The target was the protein listed as "Chromosome 4, complete genome" from the Fusarium sambucinum species complex.

Target sequence: MYTAPGILTLTGSNRMTLTFIIDDVHFTLTGNINPAMPPFKANQVILTYNNVHELSSTVSFEGQIGPNNFKLNLENGVTAEGYLDFPISPASRISGSGTWSQN

Starting nanobody, numbered sequentially along its chain: QWQLVESGGGLVQAGGSLRLSCTASGFTLSDLVTGWYRQTAGNEREWVAFIEPDDDLIYADSVKGRFTISRDNAKNTVYLQMNSLKPEDTAVYYCAAMDLIRDRQSWGQGTPVTVSS

Predicted structure:
Amino acid sequence: MYTAPGILTLTGSNRMTLTFIIDDVHFTLTGNINPAMPPFKANQVILTYNNVHELSSTVSFEGQIGPNNFKLNLENGVTAEGYLDFPISPASRISGSGTWSQN
Amino acid sequence: QWQLVESGGGLVQAGGSLRLSCTASGFTLSDLVTGWYRQTAGNEREWVAFIEPDDDLIYADSVKGRFTISRDNAKNTVYLQMNSLKPEDTAVYYCAAMDLIRDRQSWGQGTPVTVSS
């Protein structure tokens, strides 16, 4: 089981972007969430995964965001969690899907 | 530094309308995520509506179809048009602006809205 640091940003109504650095490679999950939430950022995100091949393709996820922290559970067992830079109230249970890419 | 000033709150009967204004000084709203929260006594602030720099609009489900957020960049002002008001809309309304790049947030002082039945 490995961990990687990263950043979460939500913009464009529902557009979510997570970016992590593993061995100098940027892994980015871009997706949409439902329901819509105010834009936010989390600068201190921890990704937990078992194999880097889990960070590929399109995945669905569920989670909770707010008031002070968030946790996302991807369908393949990968998790991302951290603290919000600004609190969001009330807490919101969300779901969505996204696609991994590498740079 | 950053200052936000709300106005337009007051007392209104159910079914009525109010328009809230939020004017910024010390910074430009058009580049920021700007919007409105509200707070009832004994509860946490809850978000109501936001406008993004690219003019994307976001509304809480409880206000969709009744409230409209807009921005006038020349006046550095964000508005919340509140129609078909209900007693449940009674709250102190706060303007907020967020710079997600620099991790800065500013709040107004709040403007009270009371909706009588």
């Amino acid at each position: 089981m490995y961990t990687a640091p990263g950043i979460l940003t939500l913009t464009g109504s529902n557009r979510m972007t997570l970016t992590f650095i593993i061995d100098d490679v940027h892994f980015t999950l871009t997706g949409n969430i439902n329901p819509a939430m105010p834009p936010f950022k989390a600068n201190q995100v921890i990704l937990t995964y078992n194999n880097v091949h889990e960070l590929s393709s399109t995945v669905s996820f569920e989670g909770q965001i707010g008031p002070n922290n968030f946790k996302l559970n991807l369908e393949n067992g990968v998790t991302a969690e951290g603290y919000l830079d600004f609190p969001i109230s009330p807490a919101s249970r969300i779901s969505g899907s996204g696609t991994w890419s590498q740079n | 530094q950053w200052q936000l000033v709300e106005s337009g709150g007051g007392l209104v009967q159910a079914g009525g309308s109010l328009r809230l204004s939020c004017t910024a000084s010390g910074f430009t709203l058009s580049d920021l995520v700007t919007g409105w929260y509200r707070q009832t006594a004994g509860n946490e602030r809850e978000w109501v509506a936001f406008i993004e720099p690219d003019d994307d609009l976001i509304y809480a489900d409880s206000v969709k179809g009744r409230f409209t957020i807009s921005r006038d960049n020349a006046k550095n002002t964000v508005y919340l048009q509140m129609n078909s008001l209900k007693p449940e809309d009674t709250a102190v309304y706060y303007c907020a602006a967020m710079d997600l790049i620099r991790d800065r947030q500013s709040w107004g002082q709040g403007t009270p809205v009371t909706v009588s039945s």

All structures and binding effects were computed rather than measured, and they may be mistaken.

Carrying Leu100 to Ala and Ile101 to Asp in CDR3, the first candidate was predicted to attach far less firmly than the starting design, which remained the template, the best design so far. Binder Leu100 had rested against target Pro39, Phe40 and Phe86, with a backbone hydrogen bond to Lys41, which binder Ile101 only grazed. No reliable pose emerged. Lost nonpolar surface was a plausible cause, but could not be separated from the added charge.

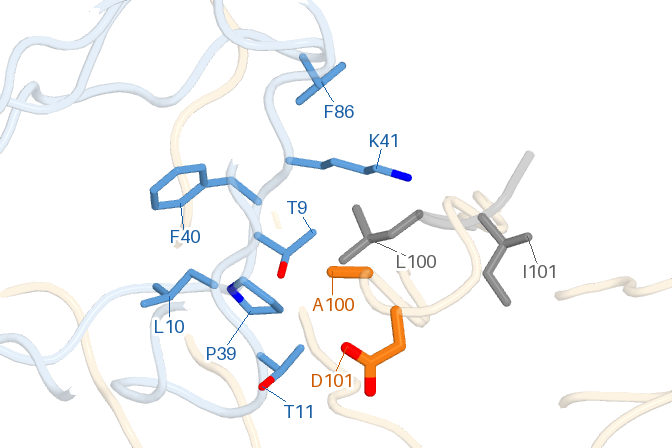
Leu100 to Ala and Ile101 to Asp, with old side chains in gray, new ones in orange, and target residues, including Pro39, Phe40, Lys41 and Phe86, in blue. In every panel, a dashed line is a polar contact in that particular model; the text goes by what most predictions agree on, which may be fewer bonds.

What Ile101 to Val and Gln105 to Gly did in CDR3 was sharply reduce predicted binding, and neither was kept. Binder Gln105 had lain against target Phe86, a ring that glycine had no side chain to cover. This seemed a greater loss than trimming the peripheral isoleucine, although the complex was too uncertain to show it.

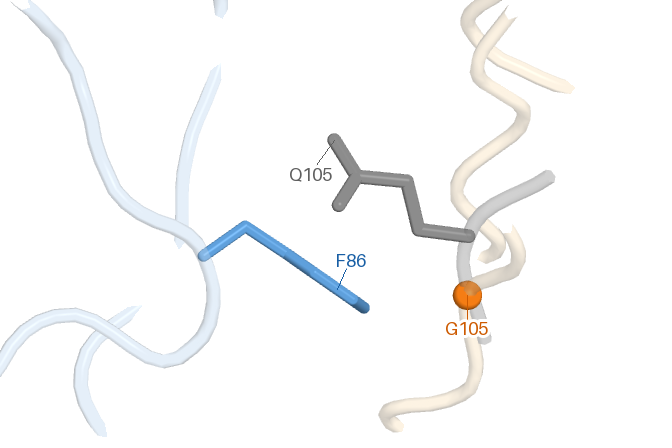
Gln105 to Gly beside target Phe86.

Asp103 to His with Gln105 to Leu, also in CDR3, was judged in the predictions to give a far worse binder and was discarded. Binder Asp103 had hydrogen-bonded to target Asn43 while sitting near the like charge of Asp85. Any relief of that repulsion was apparently outweighed, perhaps by disturbing the hydrogen bond or the glutamine's fit against target Phe86, but the new side chains could not be placed reliably.

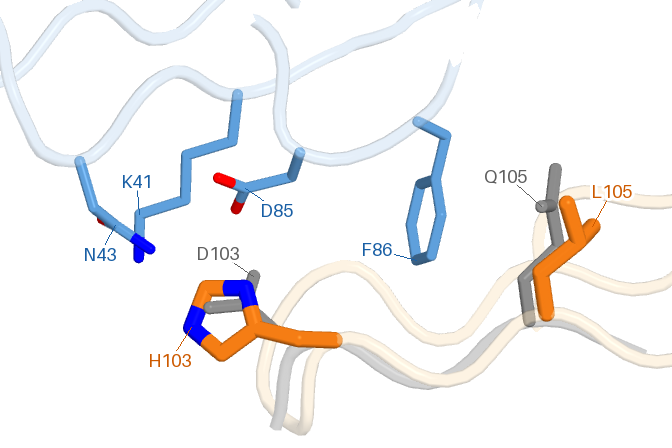
Asp103 to His and Gln105 to Leu with target Lys41, Asn43, Asp85 and Phe86.

Arg104 to Lys in CDR3, when compared with the template, produced roughly equivalent predicted binding. Both side chains merely brushed target Phe86, so exchanging one long, positive residue for another presumably altered little. The template kept its arginine.

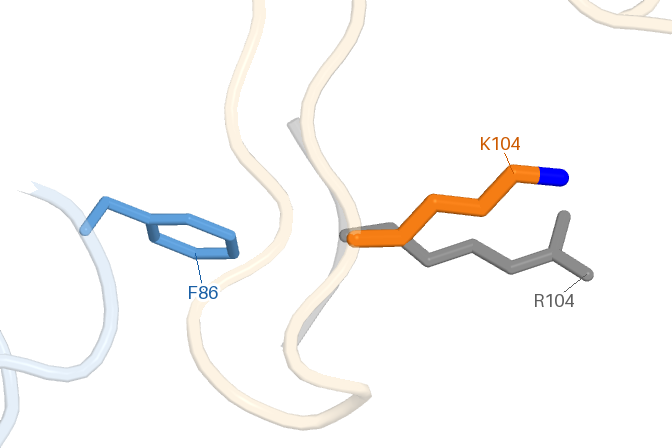
Arg104 to Lys beside target Phe86.

Introducing Phe50 to Leu in CDR2 and Leu100 to Phe in CDR3 greatly lowered computed binding, and the template stood. Binder Phe50 had covered target Pro38, while binder Leu100 had fitted against target Pro39, Phe40 and Phe86. The candidate lacked a dependable pose although both positions stayed hydrophobic, suggesting that shape mattered at one or both.

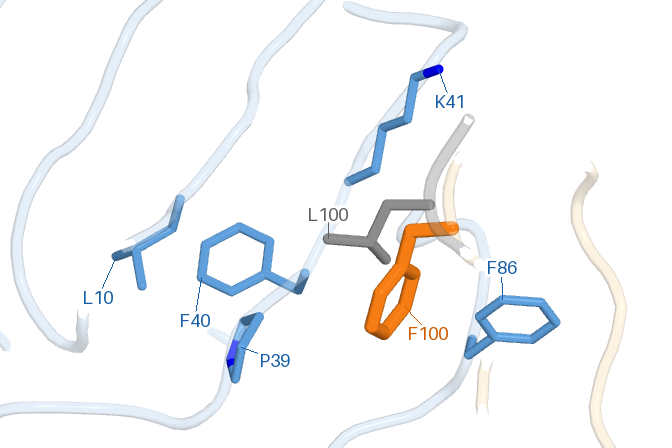
Leu100 to Phe among target Leu10, Pro39, Phe40, Lys41 and Phe86.

Carrying Glu52 to Ala in CDR2 and Met98 to Tyr in CDR3, the binder was predicted to attach more firmly, and it became the template. Binder Met98 had scarcely reached target Pro39 and Phe86, whereas the tyrosine packed against target Phe40 and Phe86 and hydrogen-bonded to the backbone of Lys41. A ring with a polar tip appeared well suited to this aromatic patch beside accessible backbone. Binder Ala52 kept contact with target Gly12, but gave up the glutamate's packing against Pro39 and its hydrogen bonds to the Gly12 and Ser13 backbone. Because the edits came together, neither could be given sole credit.

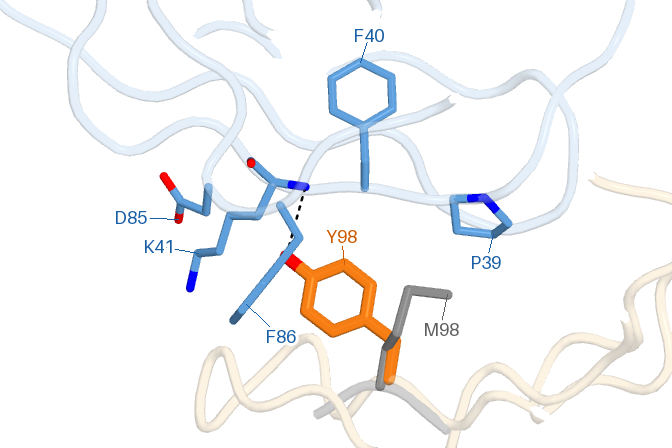
Met98 to Tyr with target Pro39, Phe40, Lys41 and Phe86.

What Ile101 to Val did on its own was leave predicted binding essentially as it was, and it was not adopted. Either CDR3 side chain only skimmed target Lys41. This tolerance pointed to Gln105 to Gly as the likelier source of the second candidate's loss, although the template had since changed.

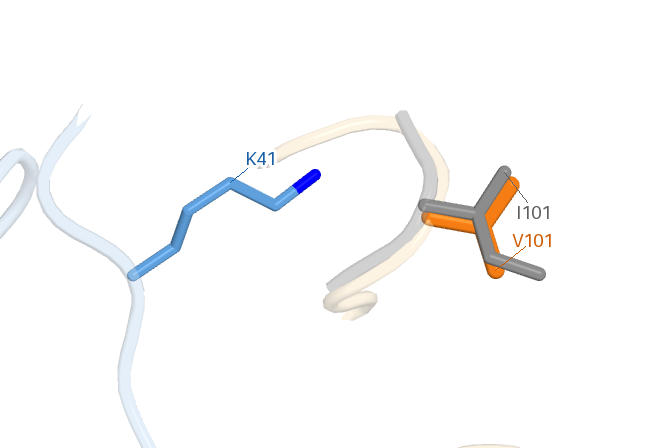
Ile101 to Val beside target Lys41.

Thr34 to Ser in CDR1, paired with Ile101 to Val, was probably a neutral change by prediction, so the template was retained. Binder position 34 had no persistent target contact in either form, and position 101 stayed marginal. Elsewhere, binder Asp56 settled against target Ser13 and binder Asp103 against target Lys41, without evident benefit.

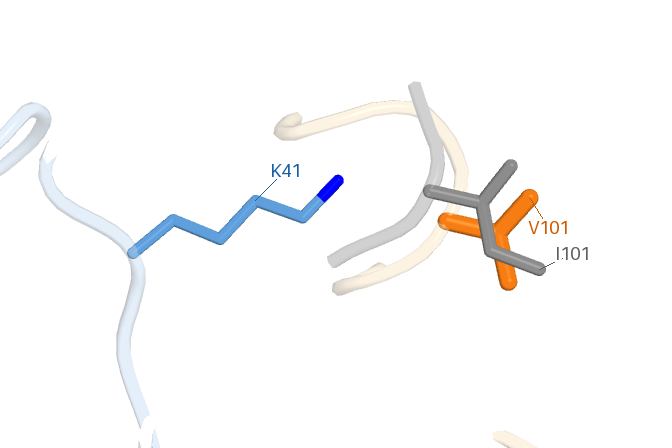
Ile101 to Val, from the paired edits, beside target Lys41.

Tyr98 to Phe and Leu100 to Met in CDR3, when compared with the template, produced far looser modelled binding and were dropped. No trustworthy pose remained. Phenylalanine lacked the hydroxyl that had bonded to the backbone of target Lys41, and methionine put a more flexible chain where leucine had met target Pro39 and Phe40. Either change could have been responsible.

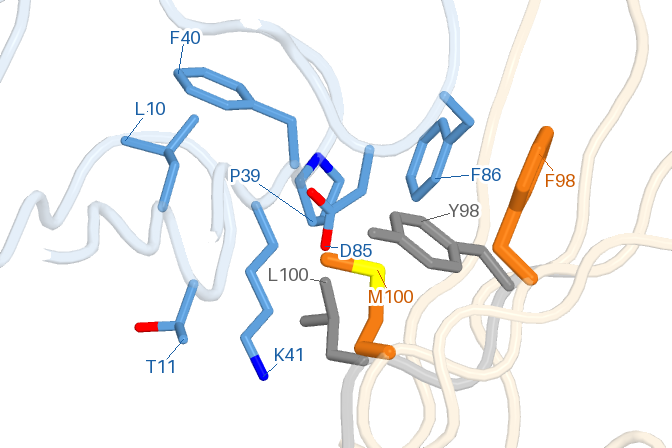
Tyr98 to Phe and Leu100 to Met with target Pro39, Phe40, Lys41 and Phe86.

Introducing Asp54 to Glu in CDR2 left predicted binding about level, and the aspartate stayed. It had made only glancing contact with target Gly12, whereas the longer glutamate formed a salt bridge with target Arg15. The new contact brought no clear gain, possibly because pairing charges at a surface barely repays the cost of displacing water.

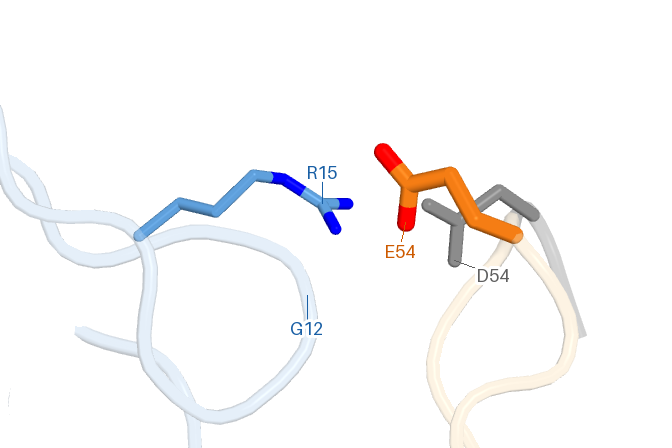
Asp54 to Glu with target Gly12 and Arg15.

Carrying Tyr98 to Phe and Arg104 to Lys in CDR3, the candidate was expected to attach far less firmly and was set aside. Binder Phe98 still met target Phe86, but lost the packing against Phe40 and the hydrogen bond to the Lys41 backbone. Binder Lys104 made no lasting contact, while binder Asp103 left target Asp85 and formed a salt bridge with target Lys41. Since Arg104 to Lys alone had been neutral on the earlier template, the missing hydroxyl was the likelier cause. Its hydrogen bond may also have held the ring in position.

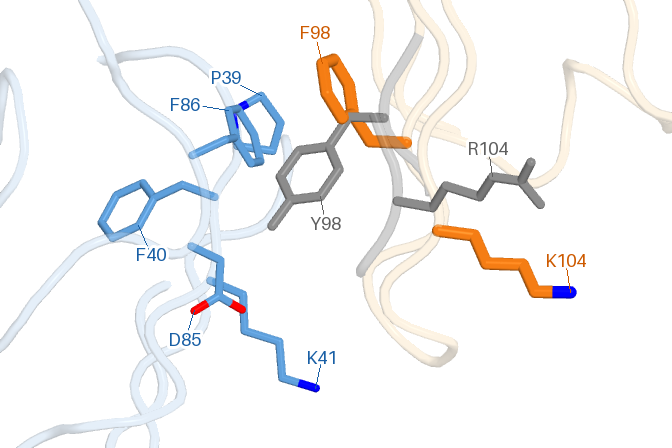
Tyr98 to Phe and Arg104 to Lys with target Phe40, Lys41, Asp85 and Phe86.

The effect of Asp56 to Ile in CDR2 and Tyr98 to Met in CDR3 was to reduce computed binding severely, and neither was carried forward. Isoleucine could not reproduce the hydrogen bonding of binder Asp56 to the side chain and backbone of target Ser13. Methionine offered neither a ring for target Phe40 and Phe86 nor a hydroxyl for Lys41. The resulting pose was uncertain, and the loss could not be apportioned.

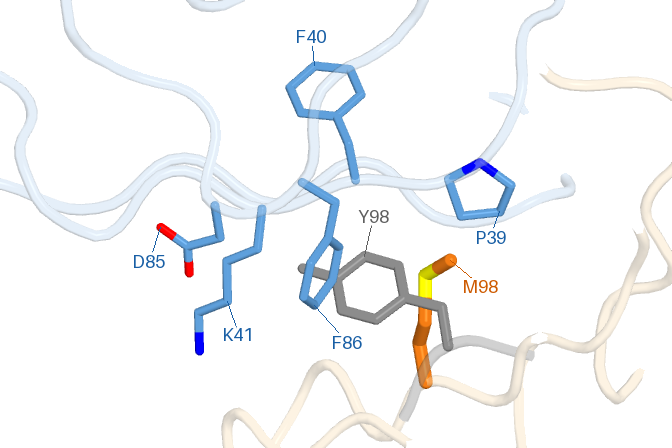
Tyr98 to Met with target Pro39, Phe40, Lys41 and Phe86.

Leu100 to His, made alone in CDR3, gave what was predicted to be a far worse binder, so leucine was retained. Its packing against target Pro39 and Phe40 and its backbone hydrogen bond to Lys41 gave way to a poorly defined complex. A flat, polar ring probably suited this nonpolar site badly. The paired edits involving alanine, phenylalanine and methionine were also consistent with a preference for leucine's size and branching.

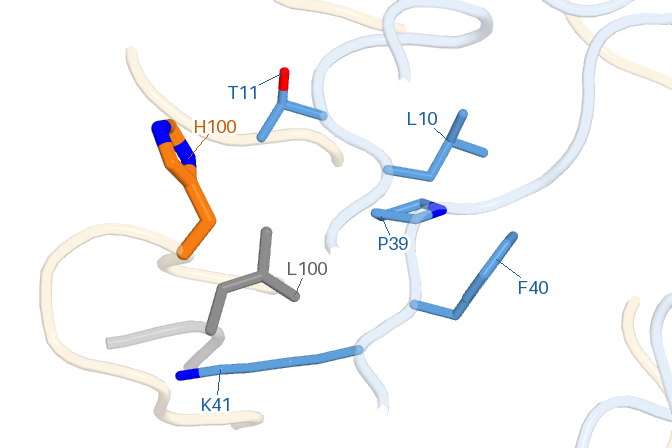
Leu100 to His among target Leu10, Thr11, Pro39, Phe40 and Lys41.

Ile58 to His in CDR2 and Asp103 to Leu in CDR3 produced far looser predicted binding than the template, which was kept. Binder Ile58 had lain against target Ser13, Met37 and Pro39, and binder Asp103 had touched target Asp85 and hydrogen-bonded to Asn43. The edits put a polar ring on a largely nonpolar surface and a hydrocarbon among polar groups. Without a reliable pose, either mismatch remained a possible explanation.

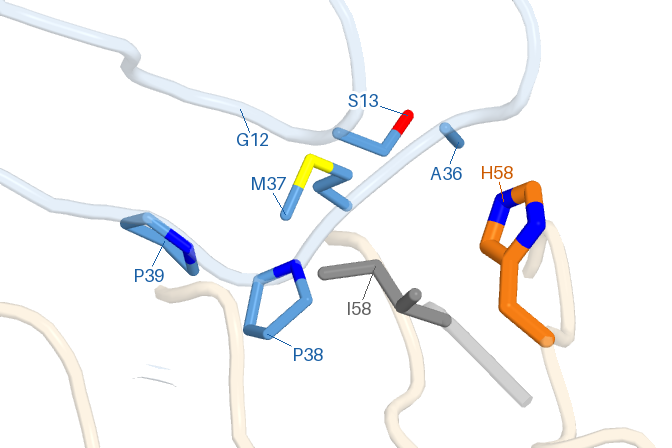
Ile58 to His with target Ser13, Met37, Pro38 and Pro39.

Introducing Pro53 to Asp in CDR2 raised predicted binding, and this candidate became the template. The proline had made no sustained contact, whereas the aspartate packed against target Thr11 and hydrogen-bonded to the backbone of Gly12. Neighbouring binder Ala52 also came to rest on target Pro39. The gain plausibly arose from polar contact with the target's loop, perhaps helped by freeing CDR2 from the constraint of proline.

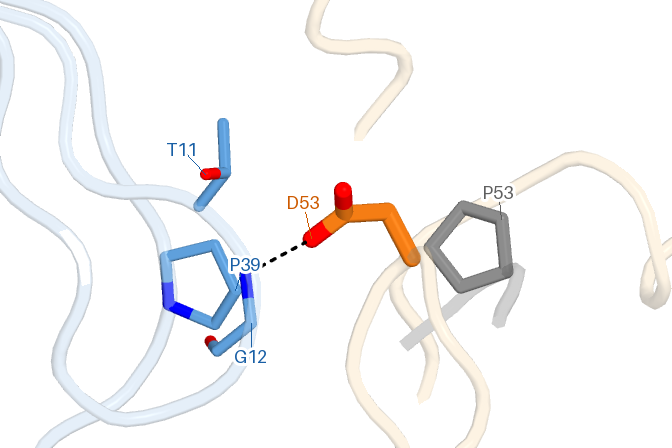
Pro53 to Asp with target Thr11, Gly12 and Pro39.

Carrying Ile58 to Tyr in CDR2 and Arg104 to Gly in CDR3, the binder was modelled as attaching far less firmly, and both edits were rejected. Where isoleucine had met target Ser13 and Met37, tyrosine spread across Ala36 through Pro39 and hydrogen-bonded to the Ser13 backbone. The glycine lost a faint contact with target Phe86. Binder Tyr37 newly engaged target Phe86 and Pro87, and binder Arg45 bonded to target Ser89, but binder Ala52, Asp53 and Tyr98 lost their packing on target Gly12, Thr11 and Phe40, respectively. The binder seemed to have shifted, trading valuable contacts for less useful ones.

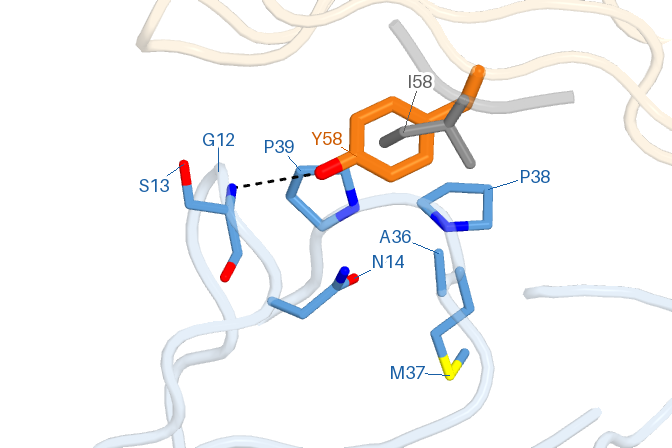
Ile58 to Tyr with target Ser13, Ala36, Met37, Pro38 and Pro39.

What Ala52 to Tyr did in CDR2 was greatly reduce predicted binding, and alanine remained. The small side chain had fitted against target Gly12 and Pro39, while the ring lay on Gly12 and Ser13 and hydrogen-bonded to the Met37 backbone. Binder Phe50 and Tyr98 gained contact with target Pro39, and binder Ile58 moved from target Ser13 to Pro38. However, binder Asp53 lost its hold on target Thr11 and Gly12, suggesting that the added bulk had displaced it.

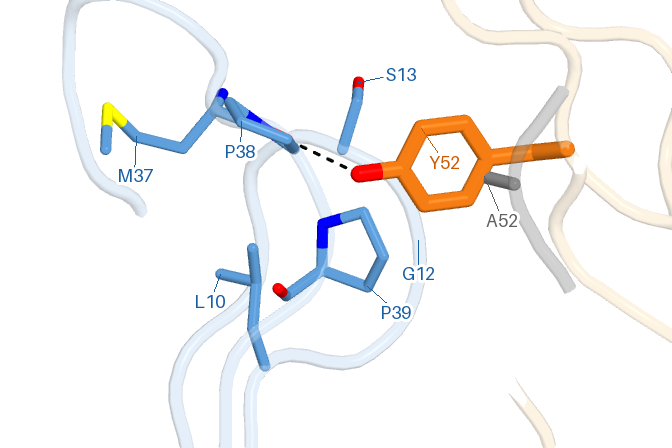
Ala52 to Tyr with target Gly12, Ser13, Met37 and Pro39.

Asp53 to Leu in CDR2, when compared with the template, produced far looser computed binding and was not kept. Leucine hardly reached target Thr11 and had no polar group for the backbone of Gly12. Binder Tyr98 also lost its hydrogen bond to target Lys41, which implied that the seating of CDR2 influenced that of CDR3.

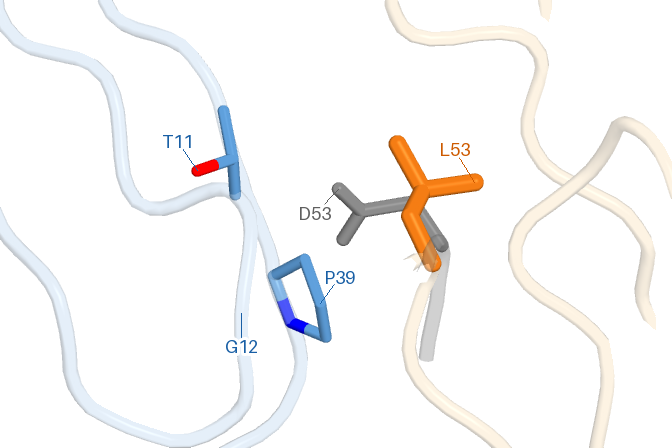
Asp53 to Leu with target Thr11, Gly12 and Pro39.

The best design overall carried Glu52 to Ala, Pro53 to Asp and Met98 to Tyr. It was predicted to bind far better than the starting nanobody, through a confidently modelled interface.

Final sequence: QWQLVESGGGLVQAGGSLRLSCTASGFTLSDLVTGWYRQTAGNEREWVAFIADDDDLIYADSVKGRFTISRDNAKNTVYLQMNSLKPEDTAVYYCAAYDLIRDRQSWGQGTPVTVSS

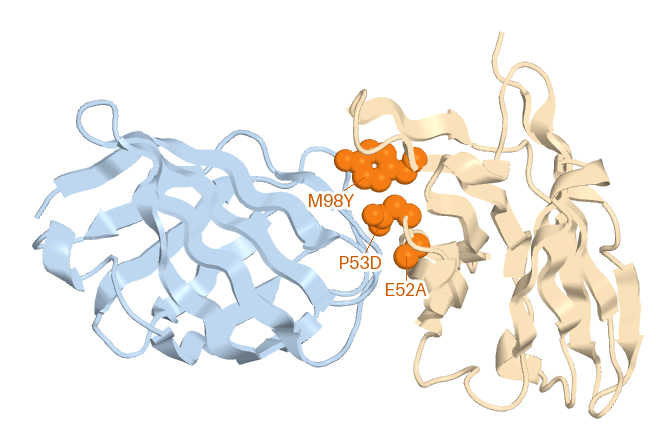
The whole final complex, with the target in pale blue, the binder in pale orange, and the side chains that differ from the start as orange spheres.

Taken together, the predictions favored a CDR3 in which Tyr98 and Leu100 covered the target's Pro39, Phe40 and Phe86 patch and hydrogen-bonded to Lys41. In CDR2 they favored a small residue at position 52 and a short hydrogen-bond acceptor, aspartate, at 53, facing target Thr11 and Gly12. Binder Val33, Trp47, Phe50 and Ile58 supplied nonpolar packing along target Met37 to Pro39, and binder Gln105 lay against target Phe86. Polar contacts joined binder Glu44 and the Trp47 backbone to target Ser89, and binder Asp54, Asp56 and Asp103 to target Arg15, Ser13 and Asn43, respectively, although most of these supporting residues were never edited alone.

Conservative edits at binder positions 34, 54, 101 and 104 made little difference. The predictions disfavored bulk at 52, a hydrophobic side chain at 53, loss of the hydroxyl at 98 and replacement of leucine at 100, and paired edits also argued against rings at 58 and changes at 103 or 105. New contacts brought no predicted benefit when they displaced those of binder Asp53 or Tyr98.